# An antibody Fv against general transcription factor IIF subunit 2

Target, from Platyhelminthes (possibly a single domain of the protein): MRREREDVLQDLFKAFERHQYYTFKDLVNLTKQPANYLQEILKEIGVFNSRPPHQNMWELKPEYRHYKEASKD

Starting Fv: VH: EVQLVESGGGLVQPKGSLKLSCAASGFPFSLYAYNWVRQAPGKGLEWVARIEKENGKYVTYYADSVKDRFTISRDDSQSMLYLQMNNLKTEDTAMYYCVRGKGSYWGQGTSVTVSS VL: DIQMTQSPASLSASVGETVTITCRASGNAGGRVAWFQQKQGKSPQLLVYNANTLKDGVPSRFSGSGSGTQYSLKINSLQPEDFGSYYCQHRSYTSATFGGGTKLEIK

Modelled complex:
Amino acid sequence: MRREREDVLQDLFKAFERHQYYTFKDLVNLTKQPANYLQEILKEIGVFNSRPPHQNMWELKPEYRHYKEASKD
Amino acid sequence: EVQLVESGGGLVQPKGSLKLSCAASGFPFSLYAYNWVRQAPGKGLEWVARIEKENGKYVTYYADSVKDRFTISRDDSQSMLYLQMNNLKTEDTAMYYCVRGKGSYWGQGTSVTVSS
Amino acid sequence: DIQMTQSPASLSASVGETVTITCRASGNAGGRVAWFQQKQGKSPQLLVYNANTLKDGVPSRFSGSGSGTQYSLKINSLQPEDFGSYYCQHRSYTSATFGGGTKLEIK
């Protein structure tokens, strides 16, 4: 059921090009990955917001915000 | 631009040692798994080794033909992948490629010749 | 490890033809099969992964199919740039194996 990490990263980077903030549920639906696996990946590349205005939403860490995984539009 | 550049190949005698390097750039190196793949002259492709992250730790896998002789390693701070090759045999003669993940990017290769 | 028996070993075809290359796995490969193209003197390039998913930027005349032990790469309407060698690969949790390759030559 787990996809290759590279493919999941590509999907996440593409998603964050469209919107800065996502709930965990949205990211599970987008990637179709097991929650524990997705959370492991998100901890490495992202920041979880526990307070308003983007409470309970994930965003990319600053160092990844403009990264585009060698994919085309 | 994603780049993978291998180096460290050369001519070496049987039972000798050689260390290959792969310099990566243009992407966040620490997030990905890496493989070495080799190709003997005029022959097909052979997978050699993989290094990936599982549960926050690096794990390695090897083809039976190189197990206990070769060691894959990485330095995420310098974006470098390595292959230490010990007790080399003539059948290890090949072009060696650095490969990211499922094979989405390959270097141009570095040539290893094991000959008396 | 699952062994991949690739056929044919070589194939001659003309520009505009459609060709099919096959790989038989020694056990159920679970769809974790990829296809690579290698042009003379160049590094391999990924065409298809997970049996039937086309890598971004690969022309749609390439397609992969199969399940279980039987997998195929189809190339519709061959172009001059398609001639070269093709390899299937199975990836498991702990290893990978390549098929023996198919050399696709101009007729």

The site comprised target residues R5, E6, D7, L9, Q10, F13, E40, E44, I45 and Y64 in helices, and R2, E4, Y67 and E69 in loops. It thus mixed aliphatic and aromatic side chains with two arginines and many carboxylates.

Every structure and binding outcome here was computed, and none was measured. Numbering runs sequentially along each chain and follows no antibody scheme. Each variant was compared with its parent, the best design at that point.

## 1. Heavy-chain L31Y and G56R

This variant was a poorer predicted binder than the starting Fv. It placed a phenol ring in CDR-H1 and replaced a flexible CDR-H2 glycine with a long cation. Neither it nor the parent could be placed reliably on the target, so no contact accounted for the loss.

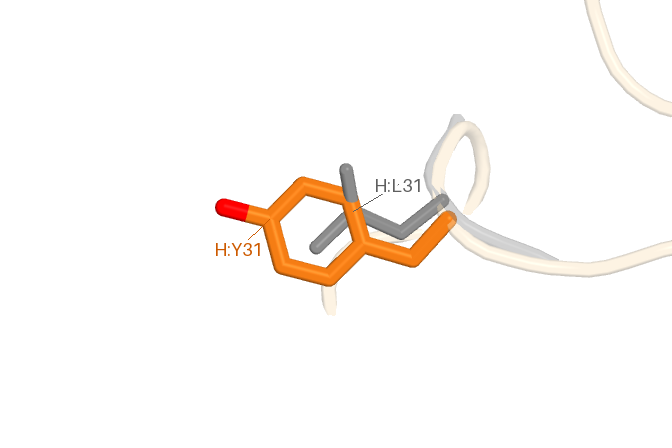
Heavy-chain L31Y, with the old side chain gray and the new one orange; target residues, blue in close-ups, are too distant to appear here. Only one of the repeated predictions is pictured each time, with dashes for its possible hydrogen bonds; the discussion ignores those that don't recur across predictions.

## 2. Heavy-chain L31D and R100K, light-chain R32N

The modelled interaction got weaker. CDR-H1 exchanged a hydrophobic side chain for a carboxylate, CDR-H3 traded guanidinium for ammonium, and CDR-L1 lost a positive charge. The binding mode remained uncertain, and the three effects could not be separated.

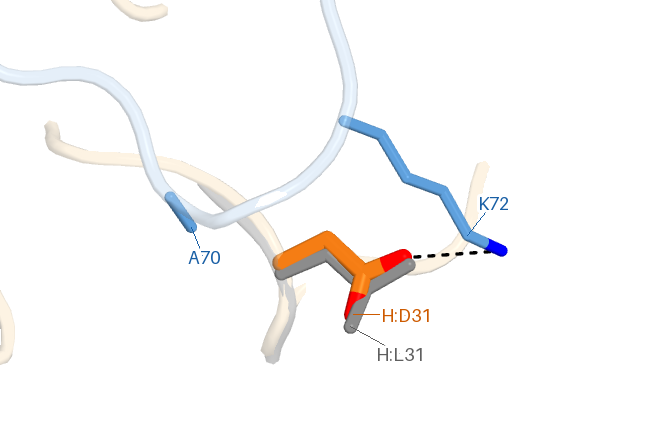
Heavy-chain L31D with target A70 and K72, the parent overlaid on the variant's pose.

## 3. Light-chain Y49A

Cutting this framework tyrosine back to alanine was predicted to be harmful. The ring may have supported the neighbouring loops, but there was no dependable complex in which to examine its role.

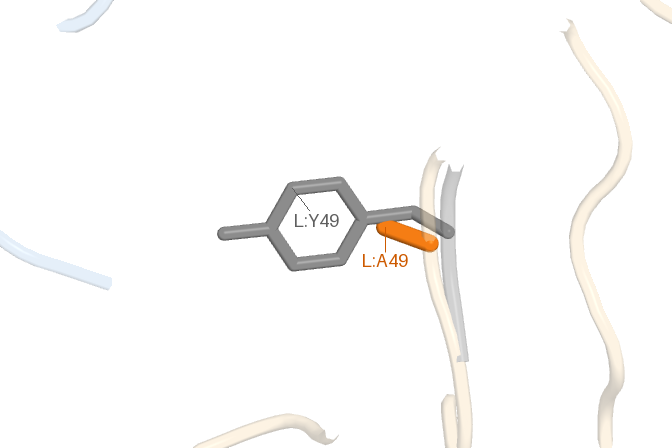
Light-chain Y49A in an overlay of parent and variant, with no target residue nearby.

## 4. Heavy-chain N55S

Predicted binding was essentially unchanged, and the parent was retained. One small polar side chain replaced another in CDR-H2, a conservative exchange that left the orientation of the Fv unresolved.

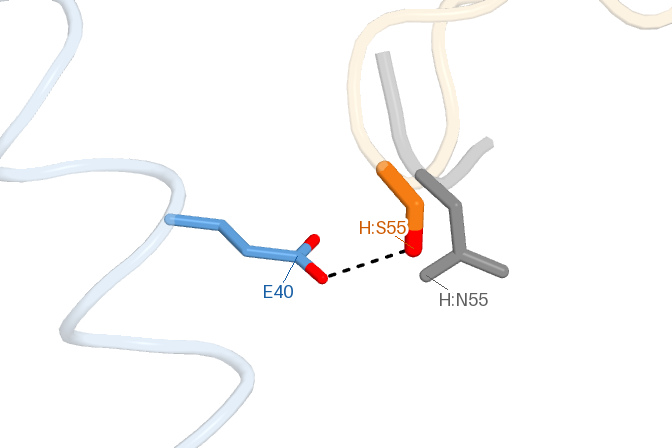
Heavy-chain N55S beside target E40.

## 5. Heavy-chain G26D, light-chain Y49N

The pair brought a predicted loss. It introduced a charge at a CDR-H1 glycine and an amide at the light-chain framework tyrosine, again without a settled binding mode. Both variants lacking that tyrosine fared worse, consistent with a use for its ring, although heavy-chain G26D may also have contributed here.

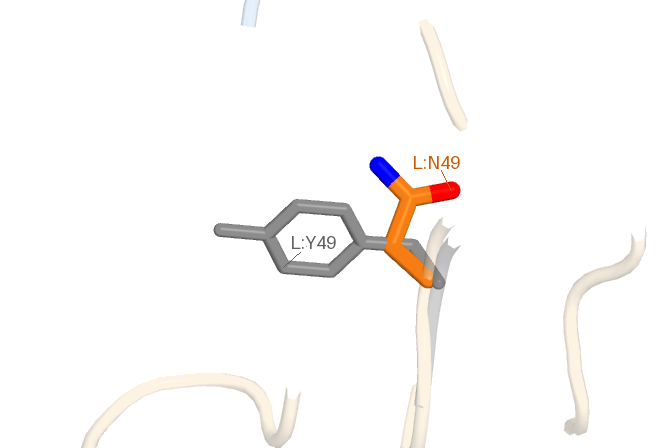
Light-chain Y49N with the parent superimposed and no target residue in range.

## 6. Heavy-chain Y32G and K102E

These edits were predicted to weaken binding. One removed a CDR-H1 ring, and the other reversed a CDR-H3 charge. A looser loop or repulsion from the acidic site was plausible, but the placement was too doubtful to establish either.

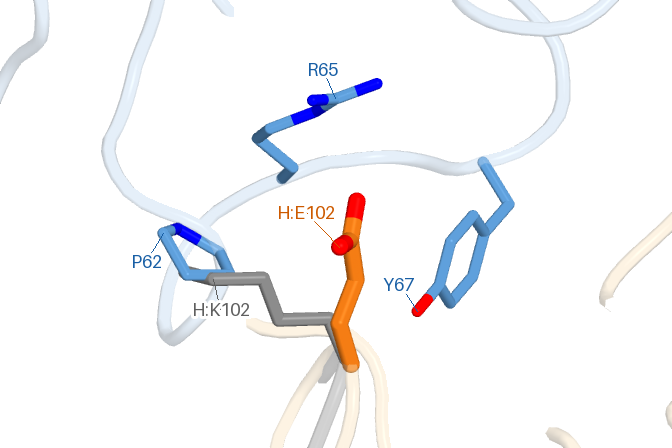
Heavy-chain K102E, overlaid with the parent, near target P62, R65 and Y67.

## 7. Heavy-chain F27I and K53R

The result was a poorer predicted binder. The CDR-H1 edit conserved hydrophobicity and the CDR-H2 edit conserved charge, though both altered shape. No trustworthy contacts were available to explain the difference.

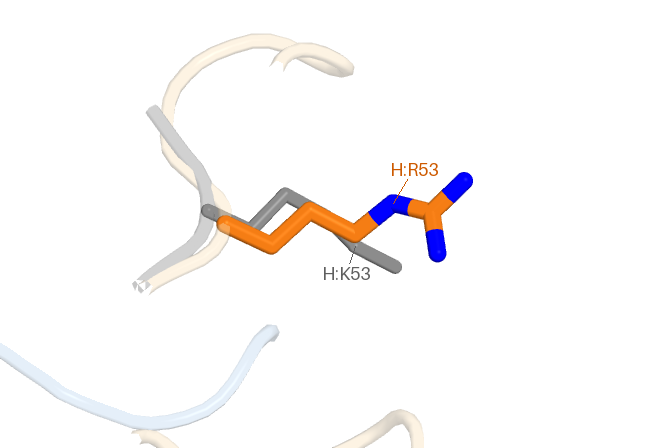
Heavy-chain K53R after superposition of the parent, with no target residue close enough to draw.

## 8. Heavy-chain Y32R and R100N, light-chain D56V

Together, these edits weakened the modelled interaction. CDR-H1 gained a cation in place of a ring, CDR-H3 lost a cation, and CDR-L2 lost a carboxylate. With the complex still ill defined, the loss could not be assigned to any one change.

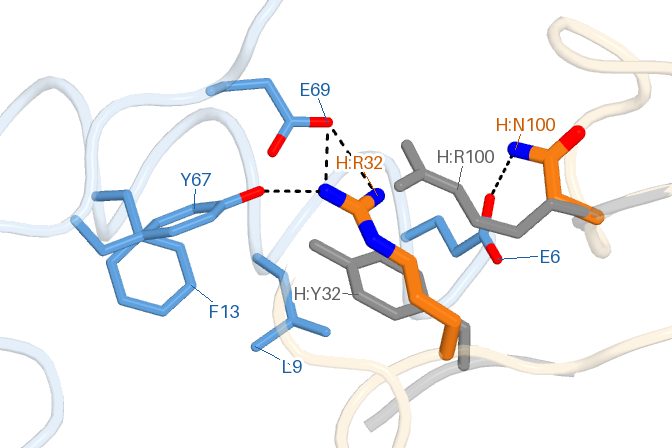
Heavy-chain Y32R and R100N with target E6, L9, F13, Y67 and E69.

## 9. Heavy-chain N55H

Histidine at this CDR-H2 position was predicted to be harmful. Since serine had been tolerated, the bulkier imidazole may have suited the loop less well. That inference rested on the outcomes alone, as the geometry remained uncertain.

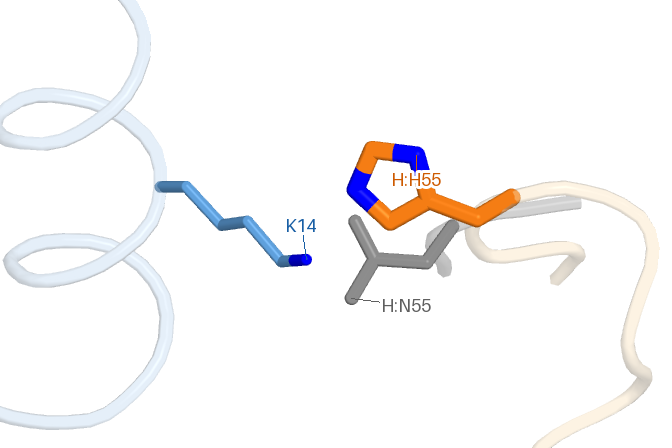
Heavy-chain N55H near target K14, with the parent laid onto the variant.

## 10. Heavy-chain P28S, light-chain R91M

A predicted loss followed, and the starting Fv remained the parent. The edits relaxed a proline constraint in CDR-H1 and removed a charge from CDR-L3. No reliable interface emerged to show which mattered.

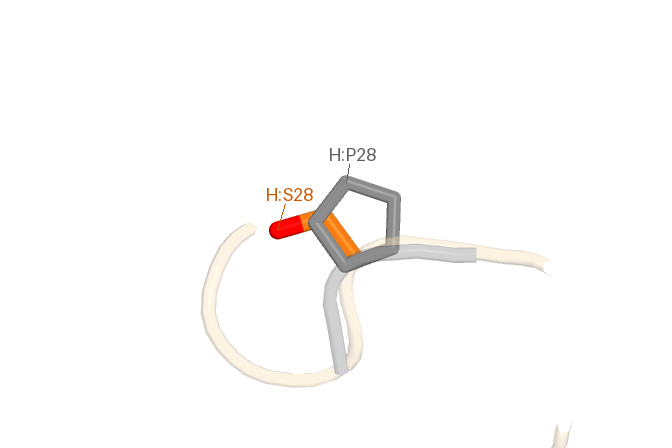
Heavy-chain P28S in overlay with the parent, out of reach of the target.

## 11. Heavy-chain E52D

Shortening this CDR-H2 side chain was predicted to strengthen binding, and the variant became the parent. The Fv now had a defined placement, in which heavy-chain D52 formed a salt bridge with target R5.

Aspartate carries the same charge as glutamate with one methylene fewer. The gain therefore probably came from geometry, with the shorter, less flexible side chain holding its carboxylate where the arginine could meet it.

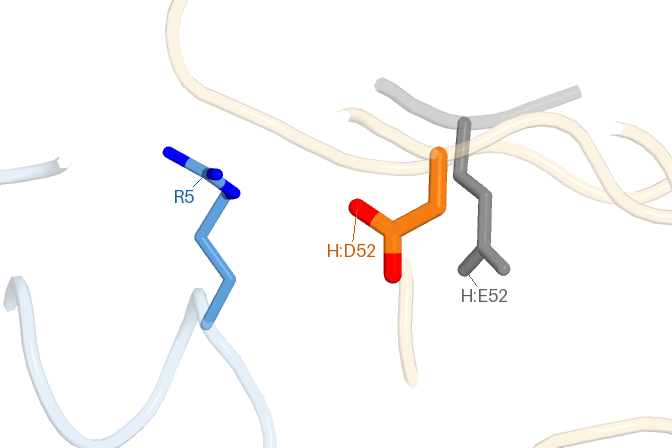
Heavy-chain E52D with target R5.

## 12. Heavy-chain L31W, light-chain Y93G

This variant gave a large predicted gain, and both edits were carried forward. In CDR-H1, heavy-chain L31 had rested against target L9, F13, E44, I45 and Y64. Tryptophan kept those contacts and also reached target Y67. In CDR-L3, light-chain Y93 had lain against target M1 and R2 and hydrogen-bonded to the R2 backbone, whereas glycine made no persistent contact.

Elsewhere, heavy-chain S30 gained a hydrogen bond to target E44, and the backbones of heavy-chain K53 and K102 bonded to target R2 and E4, respectively. Heavy-chain P28 lost its packing against target Y64, and heavy-chain E54 lost its salt bridge with target R2.

The broad indole plausibly covered the largely hydrophobic patch better than leucine, although neither edit was tested alone. Tyrosine at this position had accompanied a loss in variant 1, so ring shape, the companion edit or the presence of heavy-chain D52 may have mattered.

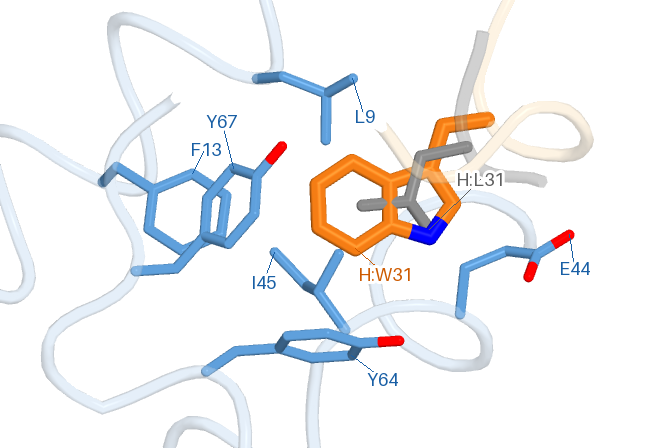
Heavy-chain L31W among target L9, F13, E44, I45, Y64 and Y67.

## 13. Heavy-chain E54D and S104R

The modelled interaction got stronger, making this the new parent. Heavy-chain E54 in CDR-H2 had only grazed target R2 and E40, but aspartate formed a salt bridge with R2. In CDR-H3, heavy-chain S104 had hydrogen-bonded to target E6. Arginine made a salt bridge there and extended to target K72 and D73, packing against them and bonding to their backbones.

Light-chain D56 also gained packing and a backbone hydrogen bond at target D73, while the backbones of heavy-chain N55 and K102 lost their bonds to target E40 and E4. Each edit added a complementary charge pair, so either or both could have supplied the gain.

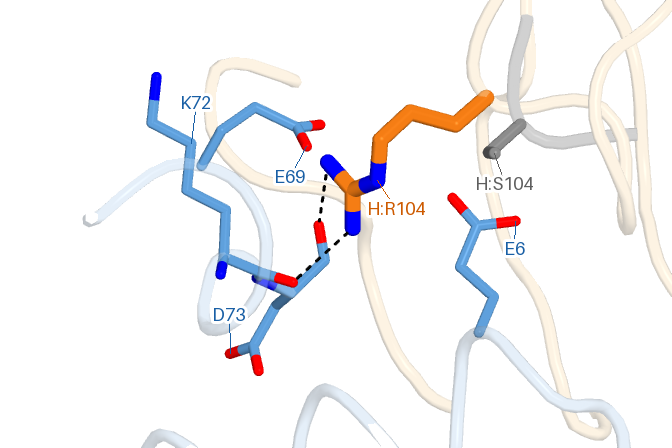
Heavy-chain S104R with target E6, E69, K72 and D73.

## 14. Heavy-chain Y32F, light-chain G93Y

The combination was predicted to weaken binding and was not kept. Heavy-chain F32 packed against target E6 and L9 as tyrosine had, and the restored light-chain Y93 touched target R2, where glycine had made no lasting contact. However, heavy-chain R104 lost its salt bridge with target E6 and its hydrogen bonds to the K72 and D73 backbones. That disruption away from the edited positions may have outweighed the added packing.

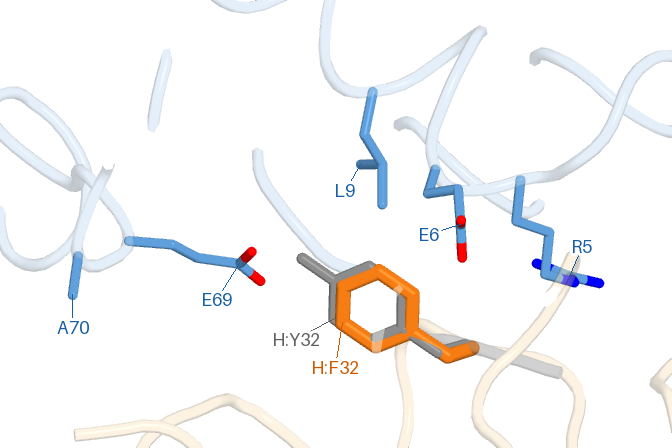
Heavy-chain Y32F with target R5, E6, L9, E69 and A70.

## 15. Heavy-chain K102M

This edit was predicted to be harmless but offered no clear gain, so the parent stood. The CDR-H3 lysine had packed against target E6 and formed a salt bridge with D7. Methionine lay against target E4 and D7 instead, and its backbone kept the hydrogen bond to E6.

Heavy-chain Y32 gained a hydrogen bond to target E69, and light-chain R32 gained one to the target R2 backbone. Against this, heavy-chain R104 lost its bonds to target K72 and D73, and heavy-chain Y105 lost its packing against target E69. The salt bridge to D7 appeared dispensable, or its loss was compensated.

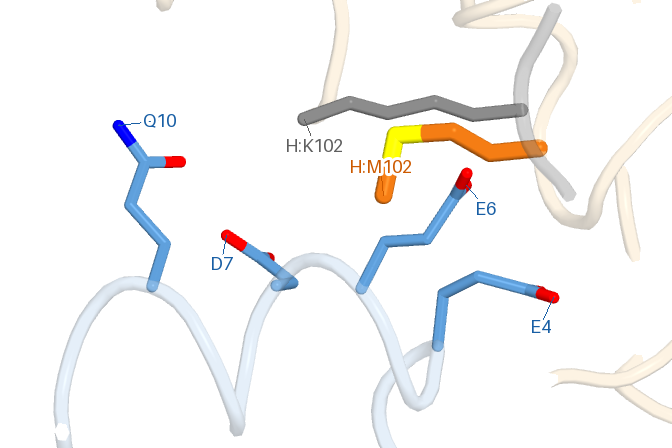
Heavy-chain K102M with target E4, E6, D7 and Q10.

## 16. Heavy-chain Y32F, G101S and K102M

The variant was a better predicted binder, and all three edits were kept. Heavy-chain G101 in CDR-H3 had made only glancing contact with target E4 and E6, whereas serine packed against both and hydrogen-bonded to E6. Heavy-chain F32 preserved the packing against target E6 and L9. Heavy-chain M102 gave up the lysine's contacts with target E6 and D7 and merely brushed E4.

The heavy-chain N55 backbone regained its bond to target E40. Heavy-chain R104 added packing against target E6 but lost its bonds to K72 and D73, and heavy-chain Y105 lost a hydrogen bond to target E69.

Serine was a plausible source of the gain, since its small hydroxyl suits a nearby carboxylate and methionine alone had been neutral. It was never tested separately, however, and the edits may have acted together.

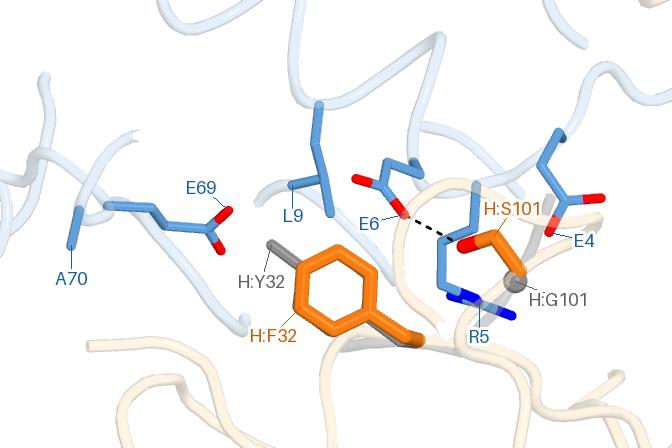
Heavy-chain Y32F and G101S with target E4, R5, E6, L9, E69 and A70.

## The resulting design

Variant 16 was the best overall, a far better predicted binder than the start, with a confidently modelled interface. It carried heavy-chain L31W, Y32F, E52D, E54D, G101S, K102M and S104R, and light-chain Y93G.

Final Fv: VH: EVQLVESGGGLVQPKGSLKLSCAASGFPFSWFAYNWVRQAPGKGLEWVARIDKDNGKYVTYYADSVKDRFTISRDDSQSMLYLQMNNLKTEDTAMYYCVRSMGRYWGQGTSVTVSS VL: DIQMTQSPASLSASVGETVTITCRASGNAGGRVAWFQQKQGKSPQLLVYNANTLKDGVPSRFSGSGSGTQYSLKINSLQPEDFGSYYCQHRSGTSATFGGGTKLEIK

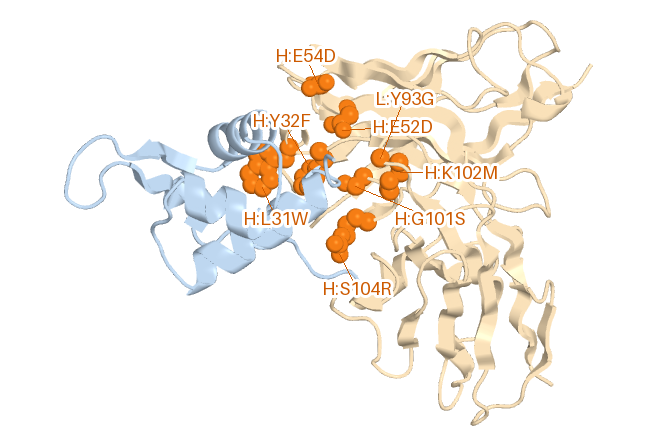
The final complex, with the target pale blue, the Fv pale orange and the side chains that differ from the start as orange spheres.

## What the target wanted from a binder

The predictions favored an interface carried by the three heavy-chain loops. In CDR-H1, they favored a large aromatic, heavy-chain W31, over the patch around target L9, F13, I45, Y64 and Y67. Beside it, either tyrosine or phenylalanine at heavy-chain position 32 covered target E6 and L9, heavy-chain S30 bonded to target E44, and heavy-chain P28 met target Y67.

In CDR-H2, short carboxylates at heavy-chain positions 52 and 54 suited target R2 and R5, while heavy-chain R50 paired with target E4. In CDR-H3, the preference was for cations and hydrogen-bond donors: heavy-chain R100, S101 and R104 converged on target E6, with R100 also bridging to target E69. The charge at heavy-chain position 102 and the hydrogen bonds to the target's C-terminus appeared optional.

The predictions argued against the longer glutamate at heavy-chain position 52 and, less directly, against tyrosine at light-chain position 93 or changes that broke the salt bridge from heavy-chain R104 to target E6. Removing the light-chain Y49 ring and placing histidine at heavy-chain position 55 were also disfavored, although both were tested only while the binding mode was uncertain.